# Mutating an antibody Fv against the toxin RelE

An arginine sits beside an aspartate in a loop of the addiction module toxin RelE from Actinomycetaceae. That loop, the N-terminal strand and nearby helices form the site for an antibody Fv.

Target: MWIFQFHETGCKAVFKKFAPQQALLEDAITHALNAQLETDFVKTKLASRRTFEGLKVYECRVNTGKLPALRVAFTVRDRTVTVVYLSNHIQKSDFTHEIEAFLK

Starting Fv: VH: EVKLVESGGGLVKPGGSLKLSCAASGFKFSDNLMSWVRQTPEKRLEWVVSIFTDGGKFYLDSVKGRFTVSRDNARNILYLQMTSLRSEDTAMYFCARDEKVPGGGNLRLDVWGAGTSVTVSS VL: DVLMTQTPLSLPVSLGDQASISCRSSQTGDGPPLFLKADWFLQKPGQSPKLLIYKTSTRASGVPDRFSGSGSGTDFTLKISRVEAEDLGVYYCFQLHNPRWTFGGGTKLEIK

In silico complex, binder last:
């Protein structure tokens, strides 16, 4: 079981784009990341060599059923997962470009 | 019926120790994050500690090193071992459940016990 | 540190009135800016607190729809559309900002 937080700056654009559904997106992201971290965290890939506030940044794709699929960048500390960046551009190359610019 | 019953409170001198228990029933205890929350005589609520399903723990800074939370998932009991007690630890101590939801979330503290009273006084 | 400031401290009402309780959180220190959520609890006299609202606006099971929560940023509001006698007691807001969970100071809803 993990505690989830959403970084305002990195998540704002996606949450604003899908505004009436932000709570549903948060729940779907939280559910997917919890499942990933409890079963397969060792296989979770880094989003970038760059860090965020001194922490490694992981990424994964989140399928949200009837909501748009997303790529998610997150950090982990003390059982807390902080989602630092969201993108609706699900191709890895697009996301890598975005996250590298965000972390810069 | 989901139920939490606290026990083990009492009167103790500063520097003393107490161990609180919380007996849980009516739900799968091992699947839930559990917390201790206290209410001071001034009626302020303070979160004290949470223990995760795998034994991970978060403490209020003022109780770190003095309080130890533990759980017995086989018996459905949550414990709080308190040591080096101070007068500011005087409160009603509540056991509370954070209902497990897929994907986690904020502490919801959806079920509380009735509490057990701790008084730290000379 | 995070401070949860509730206003008002006491809210006298007549039965049937609308009531509105505010909670403001502040964040001091070096944590990242977060999308904050607030929970609301009611403690009736002689009882333990009970969850009313979680994740800012979601009613807990069995909570009447006359209770509603809202808010964004650092400002959160609990509204009761028509106060009934069973609604009297002390209301607490609550916020998770890991590693800190903080309650507001409470708002006493009471009869004029």
């Amino acid at each position: 079981m993990w505690i989830f937080q959403f970084h305002e700056t990195g998540c704002k654009a996606v949450f604003k784009k899908f505004a009436p559904q932000q709570a549903l997106l948060e729940d779907a992201i939280t559910h997917a990341l919890n499942a990933q971290l409890e079963t397969d965290f060792v296989k979770t890939k880094l989003a970038s060599r760059r860090t965020f506030e001194g922490l490694k940044v992981y990424e994964c794709r989140v399928n949200t059923g009837k909501l748009p699929a997303l790529r998610v960048a997150f950090t982990v500390r003390d059982r807390t997962v902080t989602v630092v960046y969201l993108s609706n551009h699900i191709q890895k190359s697009d996301f890598t470009h975005e996250i590298e610019a965000f972390l810069k | 019926e989901v139920k939490l019953v606290e026990s083990g409170g009492g009167l103790v001198k500063p520097g003393g120790s107490l161990k609180l228990s919380c007996a849980a029933s009516g739900f799968k205890f091992s699947d839930n994050l559990m917390s201790w929350v206290r209410q001071t005589p001034e009626k302020r609520l303070e979160w004290v500690v949470s223990i995760f399903t795998d034994g991970g723990k978060f403490y209020l800074d003022s109780v770190k090193g003095r309080f130890t939370v533990s759980r017995d998932n086989a018996r459905n009991i949550l414990y709080l071992q308190m040591t080096s007690l101070r007068s500011e630890d005087t409160a009603m101590y509540f056991c509370a459940r954070d209902e497990k939801v897929p994907g986690g979330g904020n502490l919801r503290l959806d079920v509380w016990g009735a509490g057990t009273s701790v008084t730290v006084s000379s | 540190d995070v401070l949860m400031t509730q206003t008002p401290l006491s809210l006298p009402v007549s039965l049937g009135d609308q009531a509105s309780i505010s909670c403001r959180s502040s964040q001091t220190g070096d944590g990242p800016p977060l999308f904050l959520k607030a929970d609301w609890f009611l403690q009736k006299p002689g009882q333990s607190p009970k969850l009313l609202i979680y994740k800012t606006s979601t009613r807990a099971s069995g909570v009447p729809d006359r209770f509603s929560g809202s808010g964004s940023g650092t400002d959160f509001t609990l509204k009761i559309s028509r106060v009934e006698a069973e609604d009297l007691g002390v209301y607490y807001c609550f916020q998770l900002h890991n590693p800190r969970w903080t309650f507001g100071g409470g708002t006493k809803l009471e009869i004029k």

All structures are modelled, and every verdict on binding is a prediction drawn from them, not a measurement. Numbering is sequential along each chain.

## Heavy-chain p.Phe52Asp

Heavy-chain Phe52, in CDR-H2, packs against target Ile3 and Arg79. With aspartate here, binding is expected to weaken relative to the starting design. No reliable pose emerges, but a small carboxylate probably cannot replace the ring's nonpolar surface. The mutation is dropped.

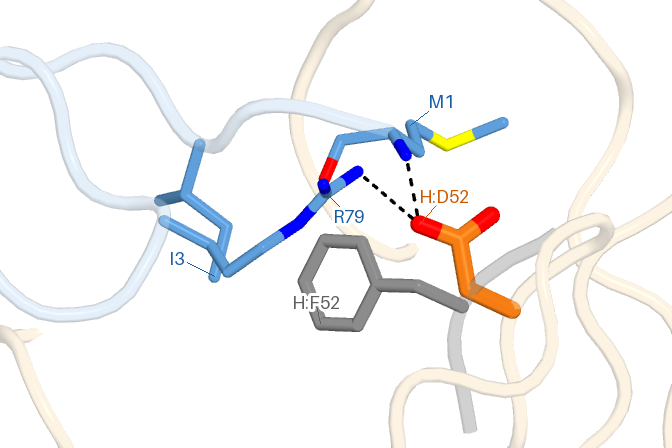
Heavy-chain p.Phe52Asp with target Met1, Ile3 and Arg79 (old side chain gray, new orange, target blue). Only one of the repeated predictions is pictured each time, with dashes for its possible hydrogen bonds; the description keeps to bonds found in a majority of the models.

## Heavy-chain p.Gly56Asp + light-chain p.Leu34Asp

Heavy-chain Gly56 grazes target Arg79, while light-chain Leu34, in CDR-L1, rests on target Gln5. This design is predicted to bind far less avidly than the best so far. It has no dependable pose, and neither aspartate can be blamed separately. Both are discarded.

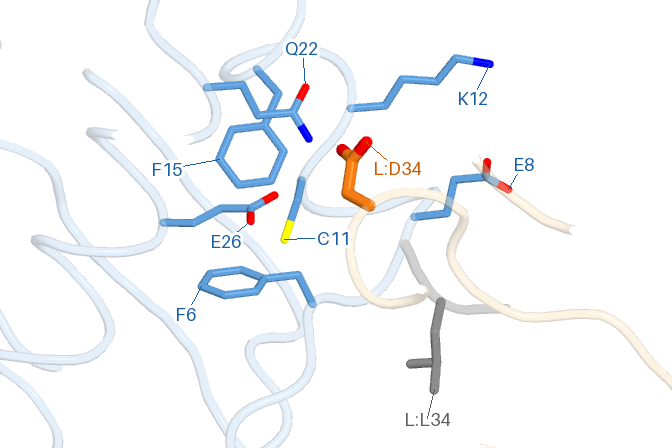
Light-chain p.Leu34Asp, overlaid on the earlier pose, with target Phe6, Glu8, Lys12 and Phe15.

## Heavy-chain p.Leu33Arg

Heavy-chain Leu33, in CDR-H1, lies against target Met1. Arginine is computed to leave the Fv much less able to bind. The pose is uncertain, though a long, charged side chain plausibly suits methionine poorly. Leucine stays.

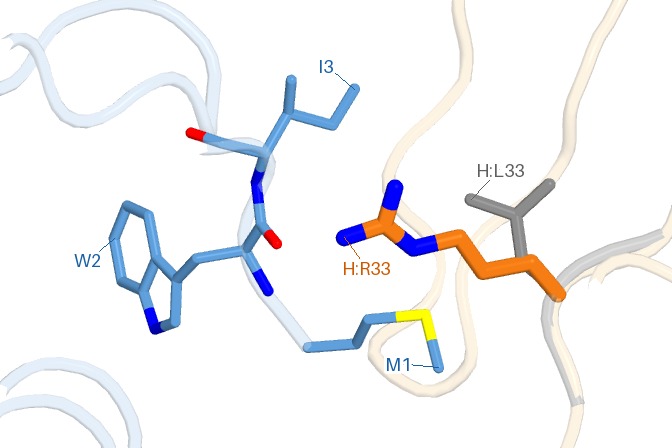
Heavy-chain p.Leu33Arg, overlaid on the earlier pose, with target Met1, Trp2 and Ile3.

## Light-chain p.Lys55Pro

Light-chain Lys55, in CDR-L2, forms a salt bridge with target Asp27. With proline, predicted affinity is similar. Proline makes no consistent contact, suggesting that the bridge contributes little, as is common when water competes for charges. The mutation is not adopted.

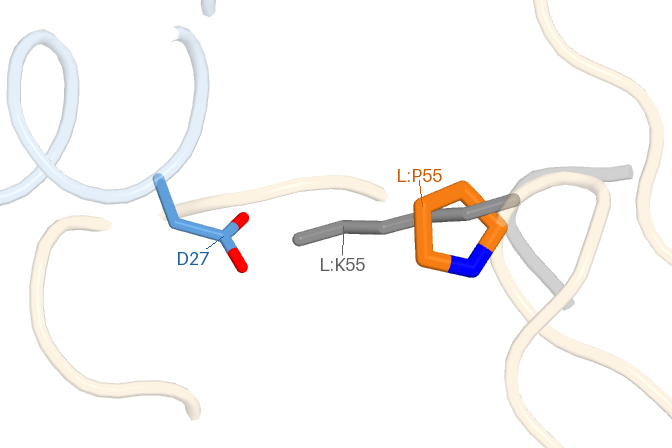
Light-chain p.Lys55Pro with target Asp27.

## Heavy-chain p.Gly104Ala

Heavy-chain Gly104, in CDR-H3, brushes target Trp2, Phe4, Thr30 and Asn34. For alanine, computed binding holds steady. It skims only Thr30, while light-chain Asn98 gains packing on target Gln5. A methyl group seems tolerated without benefit, so glycine remains.

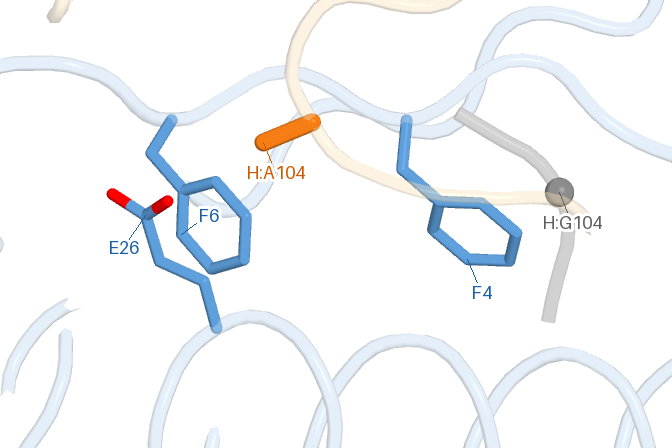
Heavy-chain p.Gly104Ala with target Phe4, Phe6 and Glu26, the old binder overlaid on the new pose.

## Heavy-chain p.Gly56Tyr + light-chain p.His97Leu

Heavy-chain Gly56 lightly meets target Arg79, and light-chain His97, in CDR-L3, just reaches target Gln5. The pair is a predicted improvement on the best design so far. Tyr56 packs against target Asp78 and Arg79, while Leu97 remains marginal at Gln5. The added packing may help, but the two effects cannot be separated. Both mutations are carried forward.

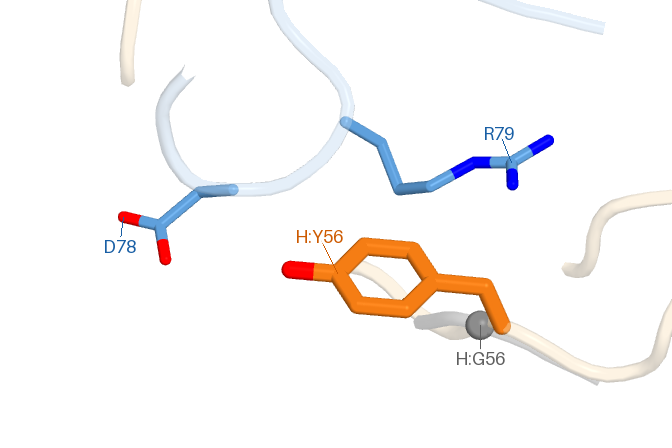
Heavy-chain p.Gly56Tyr with target Asp78 and Arg79.

## Light-chain p.Asn98Gly

Light-chain Asn98 packs on target Thr80 and hydrogen-bonds through its backbone to target Gln5. When glycine replaces it, binding is expected to strengthen. The backbone bond survives, and heavy-chain Asn106 gains a hydrogen bond to the backbone of target Phe4, although heavy-chain Tyr56 loses target Asp78. Removing the side chain may let CDR-L3 settle more comfortably against the strand. This becomes the best design so far.

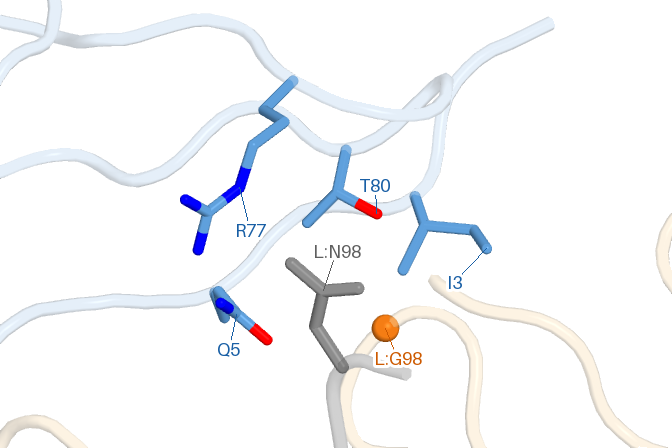
Light-chain p.Asn98Gly with target Ile3, Gln5, Arg77 and Thr80.

## Light-chain p.Pro33Met

Light-chain Pro33 packs on target His7 and shares a backbone-to-backbone hydrogen bond with target Glu8. The methionine variant is predicted to bind less avidly. It keeps the bond but loses the packing, and may lack the rigidity that proline gives CDR-L1. Proline is retained.

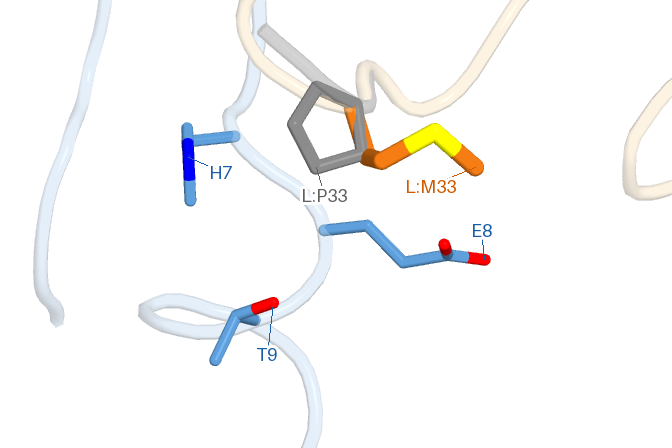
Light-chain p.Pro33Met with target His7, Glu8 and Thr9.

## Heavy-chain p.Asp98Asn + light-chain p.Lys37Arg

Heavy-chain Asp98 has no lasting target contact, whereas light-chain Lys37 forms a salt bridge with target Glu26. These mutations are expected to leave the Fv less able to bind. Asn98 likewise makes no lasting contact, Arg37 keeps the bridge, and heavy-chain Tyr56 regains target Asp78. The contacts do not explain the decline, and neither mutation is kept.

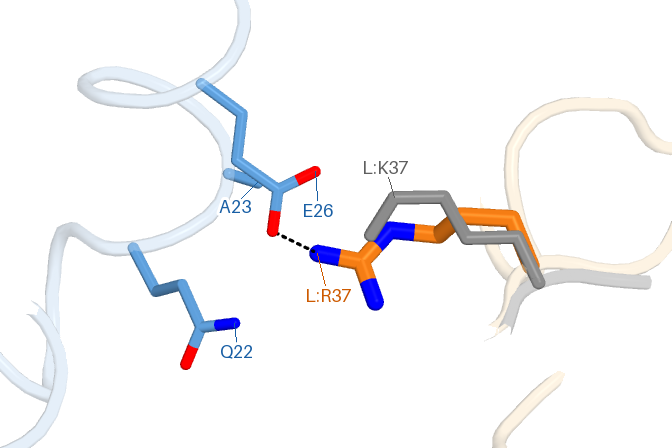
Light-chain p.Lys37Arg with target Gln22, Ala23 and Glu26.

## Heavy-chain p.Gly105Arg

Heavy-chain Gly105 makes glancing contact with target Thr30. With arginine, predicted affinity is lower. Arg105 only brushes target Ile3 and Phe4, and heavy-chain Asn106 loses its bond to Phe4. The bulky residue may distort this glycine-rich loop while finding no charged partner. It is rejected.

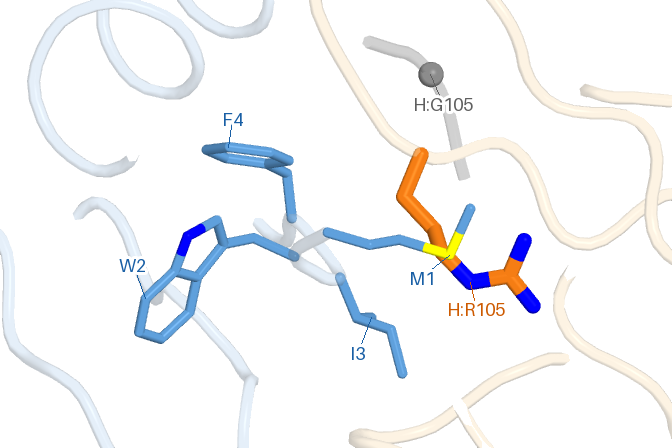
Heavy-chain p.Gly105Arg with target Met1, Trp2, Ile3 and Phe4, the old binder overlaid on the new pose.

## Heavy-chain p.Gly103Ala + light-chain p.Gly98Arg

Heavy-chain Gly103 skims target Asp27, Thr30 and His31, and light-chain Gly98 bonds through its backbone to target Gln5. For this pair, modelled binding is far lower. Ala103 grazes only Thr30. Arg98 loses the bond and merely brushes target Gln5, Arg77, Asp78 and Thr80. Light-chain Leu96 gains packing on Gln5, but heavy-chain Asn106 loses its bond to target Phe4. Crowding at position 98 is plausible, although the alanine could contribute. Both glycines stay.

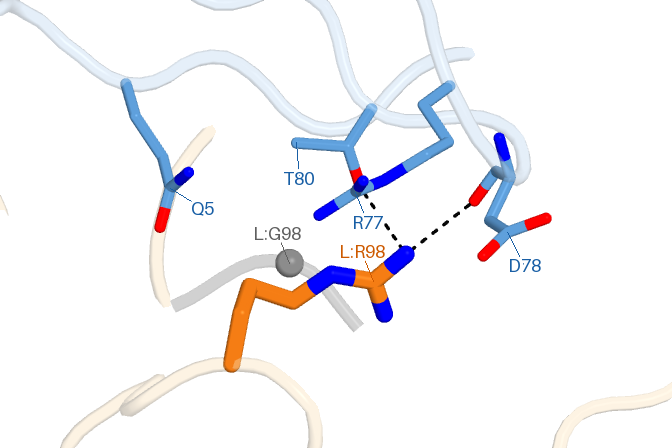
Light-chain p.Gly98Arg with target Gln5, Arg77, Asp78 and Thr80, the old binder overlaid on the new pose.

## Heavy-chain p.Tyr56Asn

Heavy-chain Tyr56 now packs only on target Arg79. Asparagine is computed to improve on the best design so far. It still packs on Arg79, so a ring appears unnecessary here. Heavy-chain Asn106 loses its bond to target Phe4, suggesting that this bond is dispensable too. The contacts leave the gain unexplained, and Asn56 is carried forward.

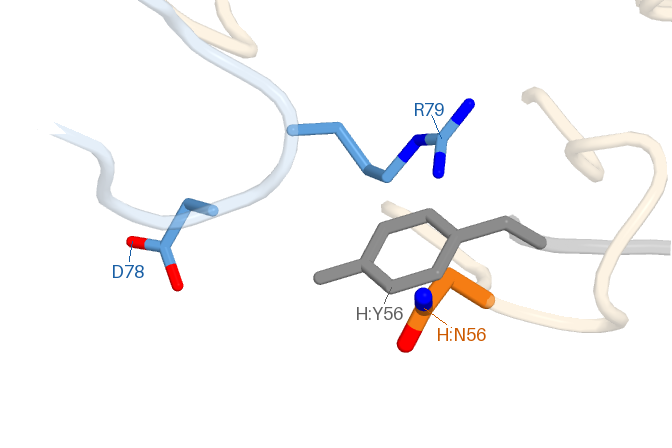
Heavy-chain p.Tyr56Asn with target Asp78 and Arg79.

## Heavy-chain p.Phe52Asp + light-chain p.Pro33Gly

Heavy-chain Phe52 covers target Ile3 and Arg79, while light-chain Pro33 pairs backbones with target Glu8. With both replaced, binding is expected to weaken sharply. Gly33 keeps its bond, but Asp52 shifts to target Met1, packing there and bonding to its backbone. Heavy-chain Phe58 trades target Asp78 for Ile3, heavy-chain Leu107 leaves Met1, and the salt bridge from heavy-chain Asp54 to Arg79 breaks. A disrupted CDR-H2 patch and a looser CDR-L1 may both contribute. The design is set aside.

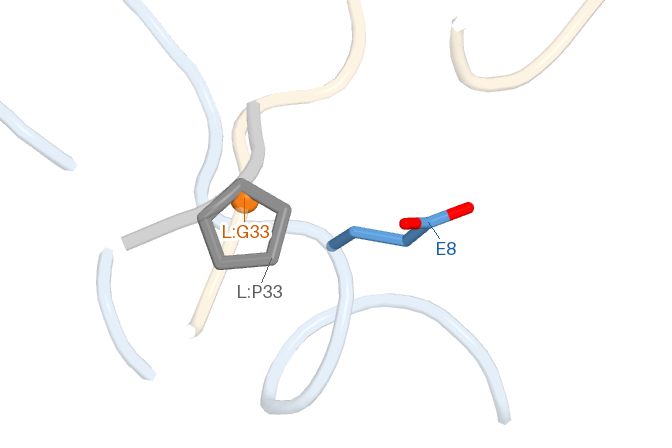
Light-chain p.Pro33Gly with target Glu8.

## Heavy-chain p.Phe52Asp + p.Phe58Asp

Heavy-chain Phe52 packs on target Ile3 and Arg79, and heavy-chain Phe58 on target Asp78 and Arg79. This design is predicted to bind far less avidly. Asp52 forms a salt bridge with Arg79, but Asp58 finds no stable partner. Heavy-chain Leu107, light-chain Pro99 and light-chain Trp101 lose their packing on target Met1, Asp78 and Ile3, respectively. A new charge pair apparently cannot compensate for two rings, so both phenylalanines remain.

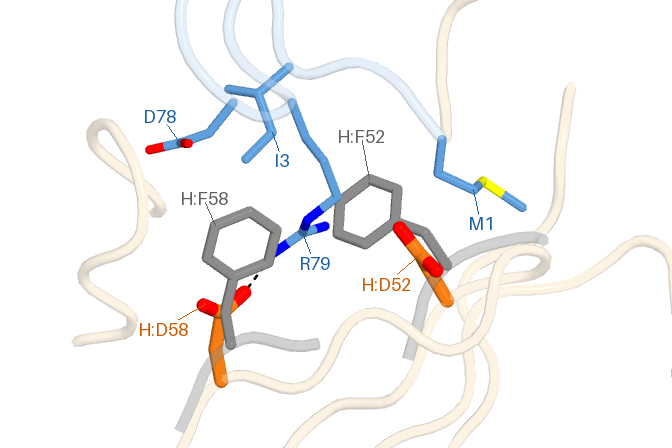
Heavy-chain p.Phe52Asp + p.Phe58Asp with target Met1, Ile3, Asp78 and Arg79.

## Heavy-chain p.Asn32Gln + light-chain p.Phe35Arg

Heavy-chain Asn32 just reaches target Met1. Light-chain Phe35 pairs backbones with target Phe6 and packs on target Phe6, His7, Glu8, Cys11, Lys12 and Phe15. The mutations are computed to leave the Fv far less able to bind. Arg35 keeps the backbone bond and adds a salt bridge to Glu8, but loses Cys11 and Lys12. Gln32 has no persistent contact, while heavy-chain Lys100 picks up Met1. The partly nonpolar pocket probably prefers a ring, though the glutamine's effect is not isolated. Neither is adopted.

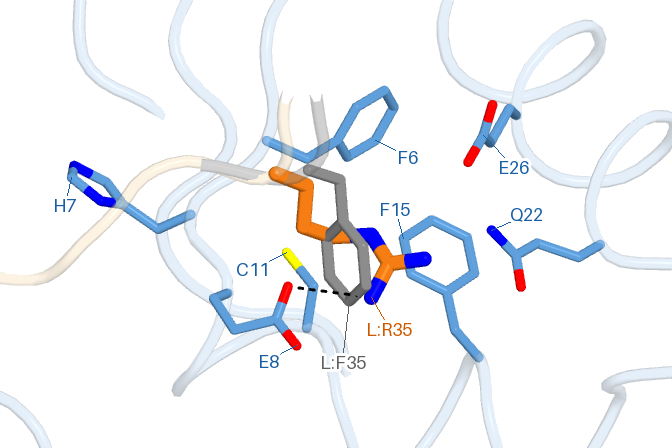
Light-chain p.Phe35Arg with target Phe6, His7, Glu8, Cys11 and Phe15.

## Heavy-chain p.Phe58Asp

Heavy-chain Phe58 rests against target Asp78 and Arg79. With aspartate, predicted affinity is far lower. Asp58 holds no contact, heavy-chain Leu107 loses target Met1, and light-chain Pro99 loses Asp78. This mutation therefore suffices for a large loss, probably by removing a broad packing surface and placing negative charge near Asp78. Phenylalanine stays.

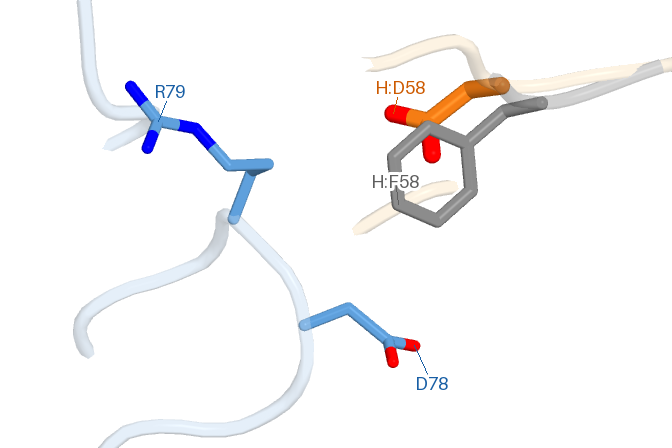
Heavy-chain p.Phe58Asp with target Asp78 and Arg79.

## Light-chain p.Gly98Thr

Light-chain Gly98 hydrogen-bonds through its backbone to target Gln5. For threonine, expected binding drops steeply. Thr98 packs on and hydrogen-bonds to target Thr80, but the Gln5 bond disappears, as does packing by heavy-chain Leu107 on target Met1 and light-chain Pro99 on target Asp78. Together with the asparagine and arginine results, this suggests that the position needs glycine's small size or flexibility. Threonine is rejected.

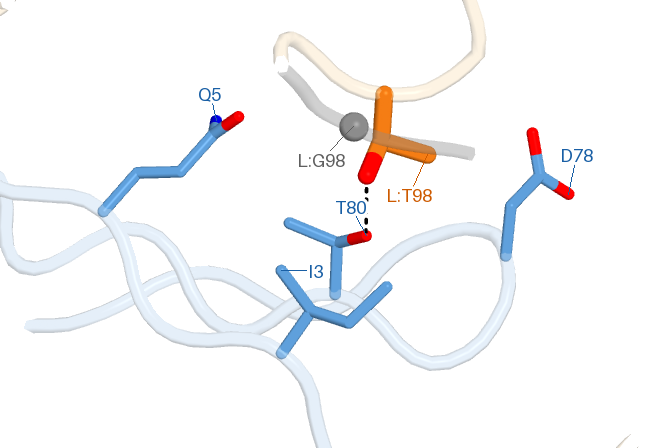
Light-chain p.Gly98Thr with target Ile3, Gln5, Asp78 and Thr80.

## The best design

The overall best carries heavy-chain p.Gly56Asn with light-chain p.His97Leu + p.Asn98Gly. It is predicted to bind far better than the start, with moderate confidence in the modelled interface.

Final Fv: VH: EVKLVESGGGLVKPGGSLKLSCAASGFKFSDNLMSWVRQTPEKRLEWVVSIFTDGNKFYLDSVKGRFTVSRDNARNILYLQMTSLRSEDTAMYFCARDEKVPGGGNLRLDVWGAGTSVTVSS VL: DVLMTQTPLSLPVSLGDQASISCRSSQTGDGPPLFLKADWFLQKPGQSPKLLIYKTSTRASGVPDRFSGSGSGTDFTLKISRVEAEDLGVYYCFQLLGPRWTFGGGTKLEIK

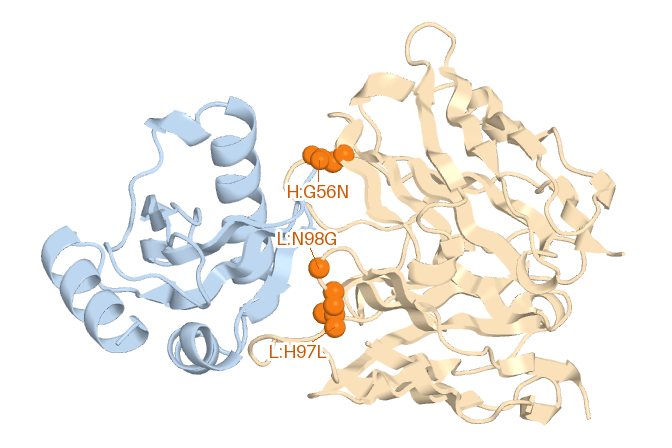
The final complex, with the target pale blue, the Fv pale orange and side chains that differ from the start as orange spheres.

## What this target wants

The predictions favor aromatic packing by heavy-chain Phe52 and Phe58 across target Ile3, Asp78 and Arg79. Beside them, heavy-chain Asp54 pairs with Arg79, and a compact asparagine suits heavy-chain position 56. Target Met1 appears to prefer nonpolar company such as heavy-chain Leu33.

In the light chain, the predictions favor Gly98, whose backbone bonds to target Gln5, and the rigid Pro33 against target Glu8. They also support, less directly, the Phe35 ring between target Phe6 and Phe15. The light-chain Lys55 salt bridge looks optional.

They argue against replacing these rings or heavy-chain Leu33 with charged residues, putting arginine at heavy-chain position 105, or adding a side chain at light-chain position 98. On this surface, a new salt bridge or hydrogen bond seems a poor exchange for well-fitted packing.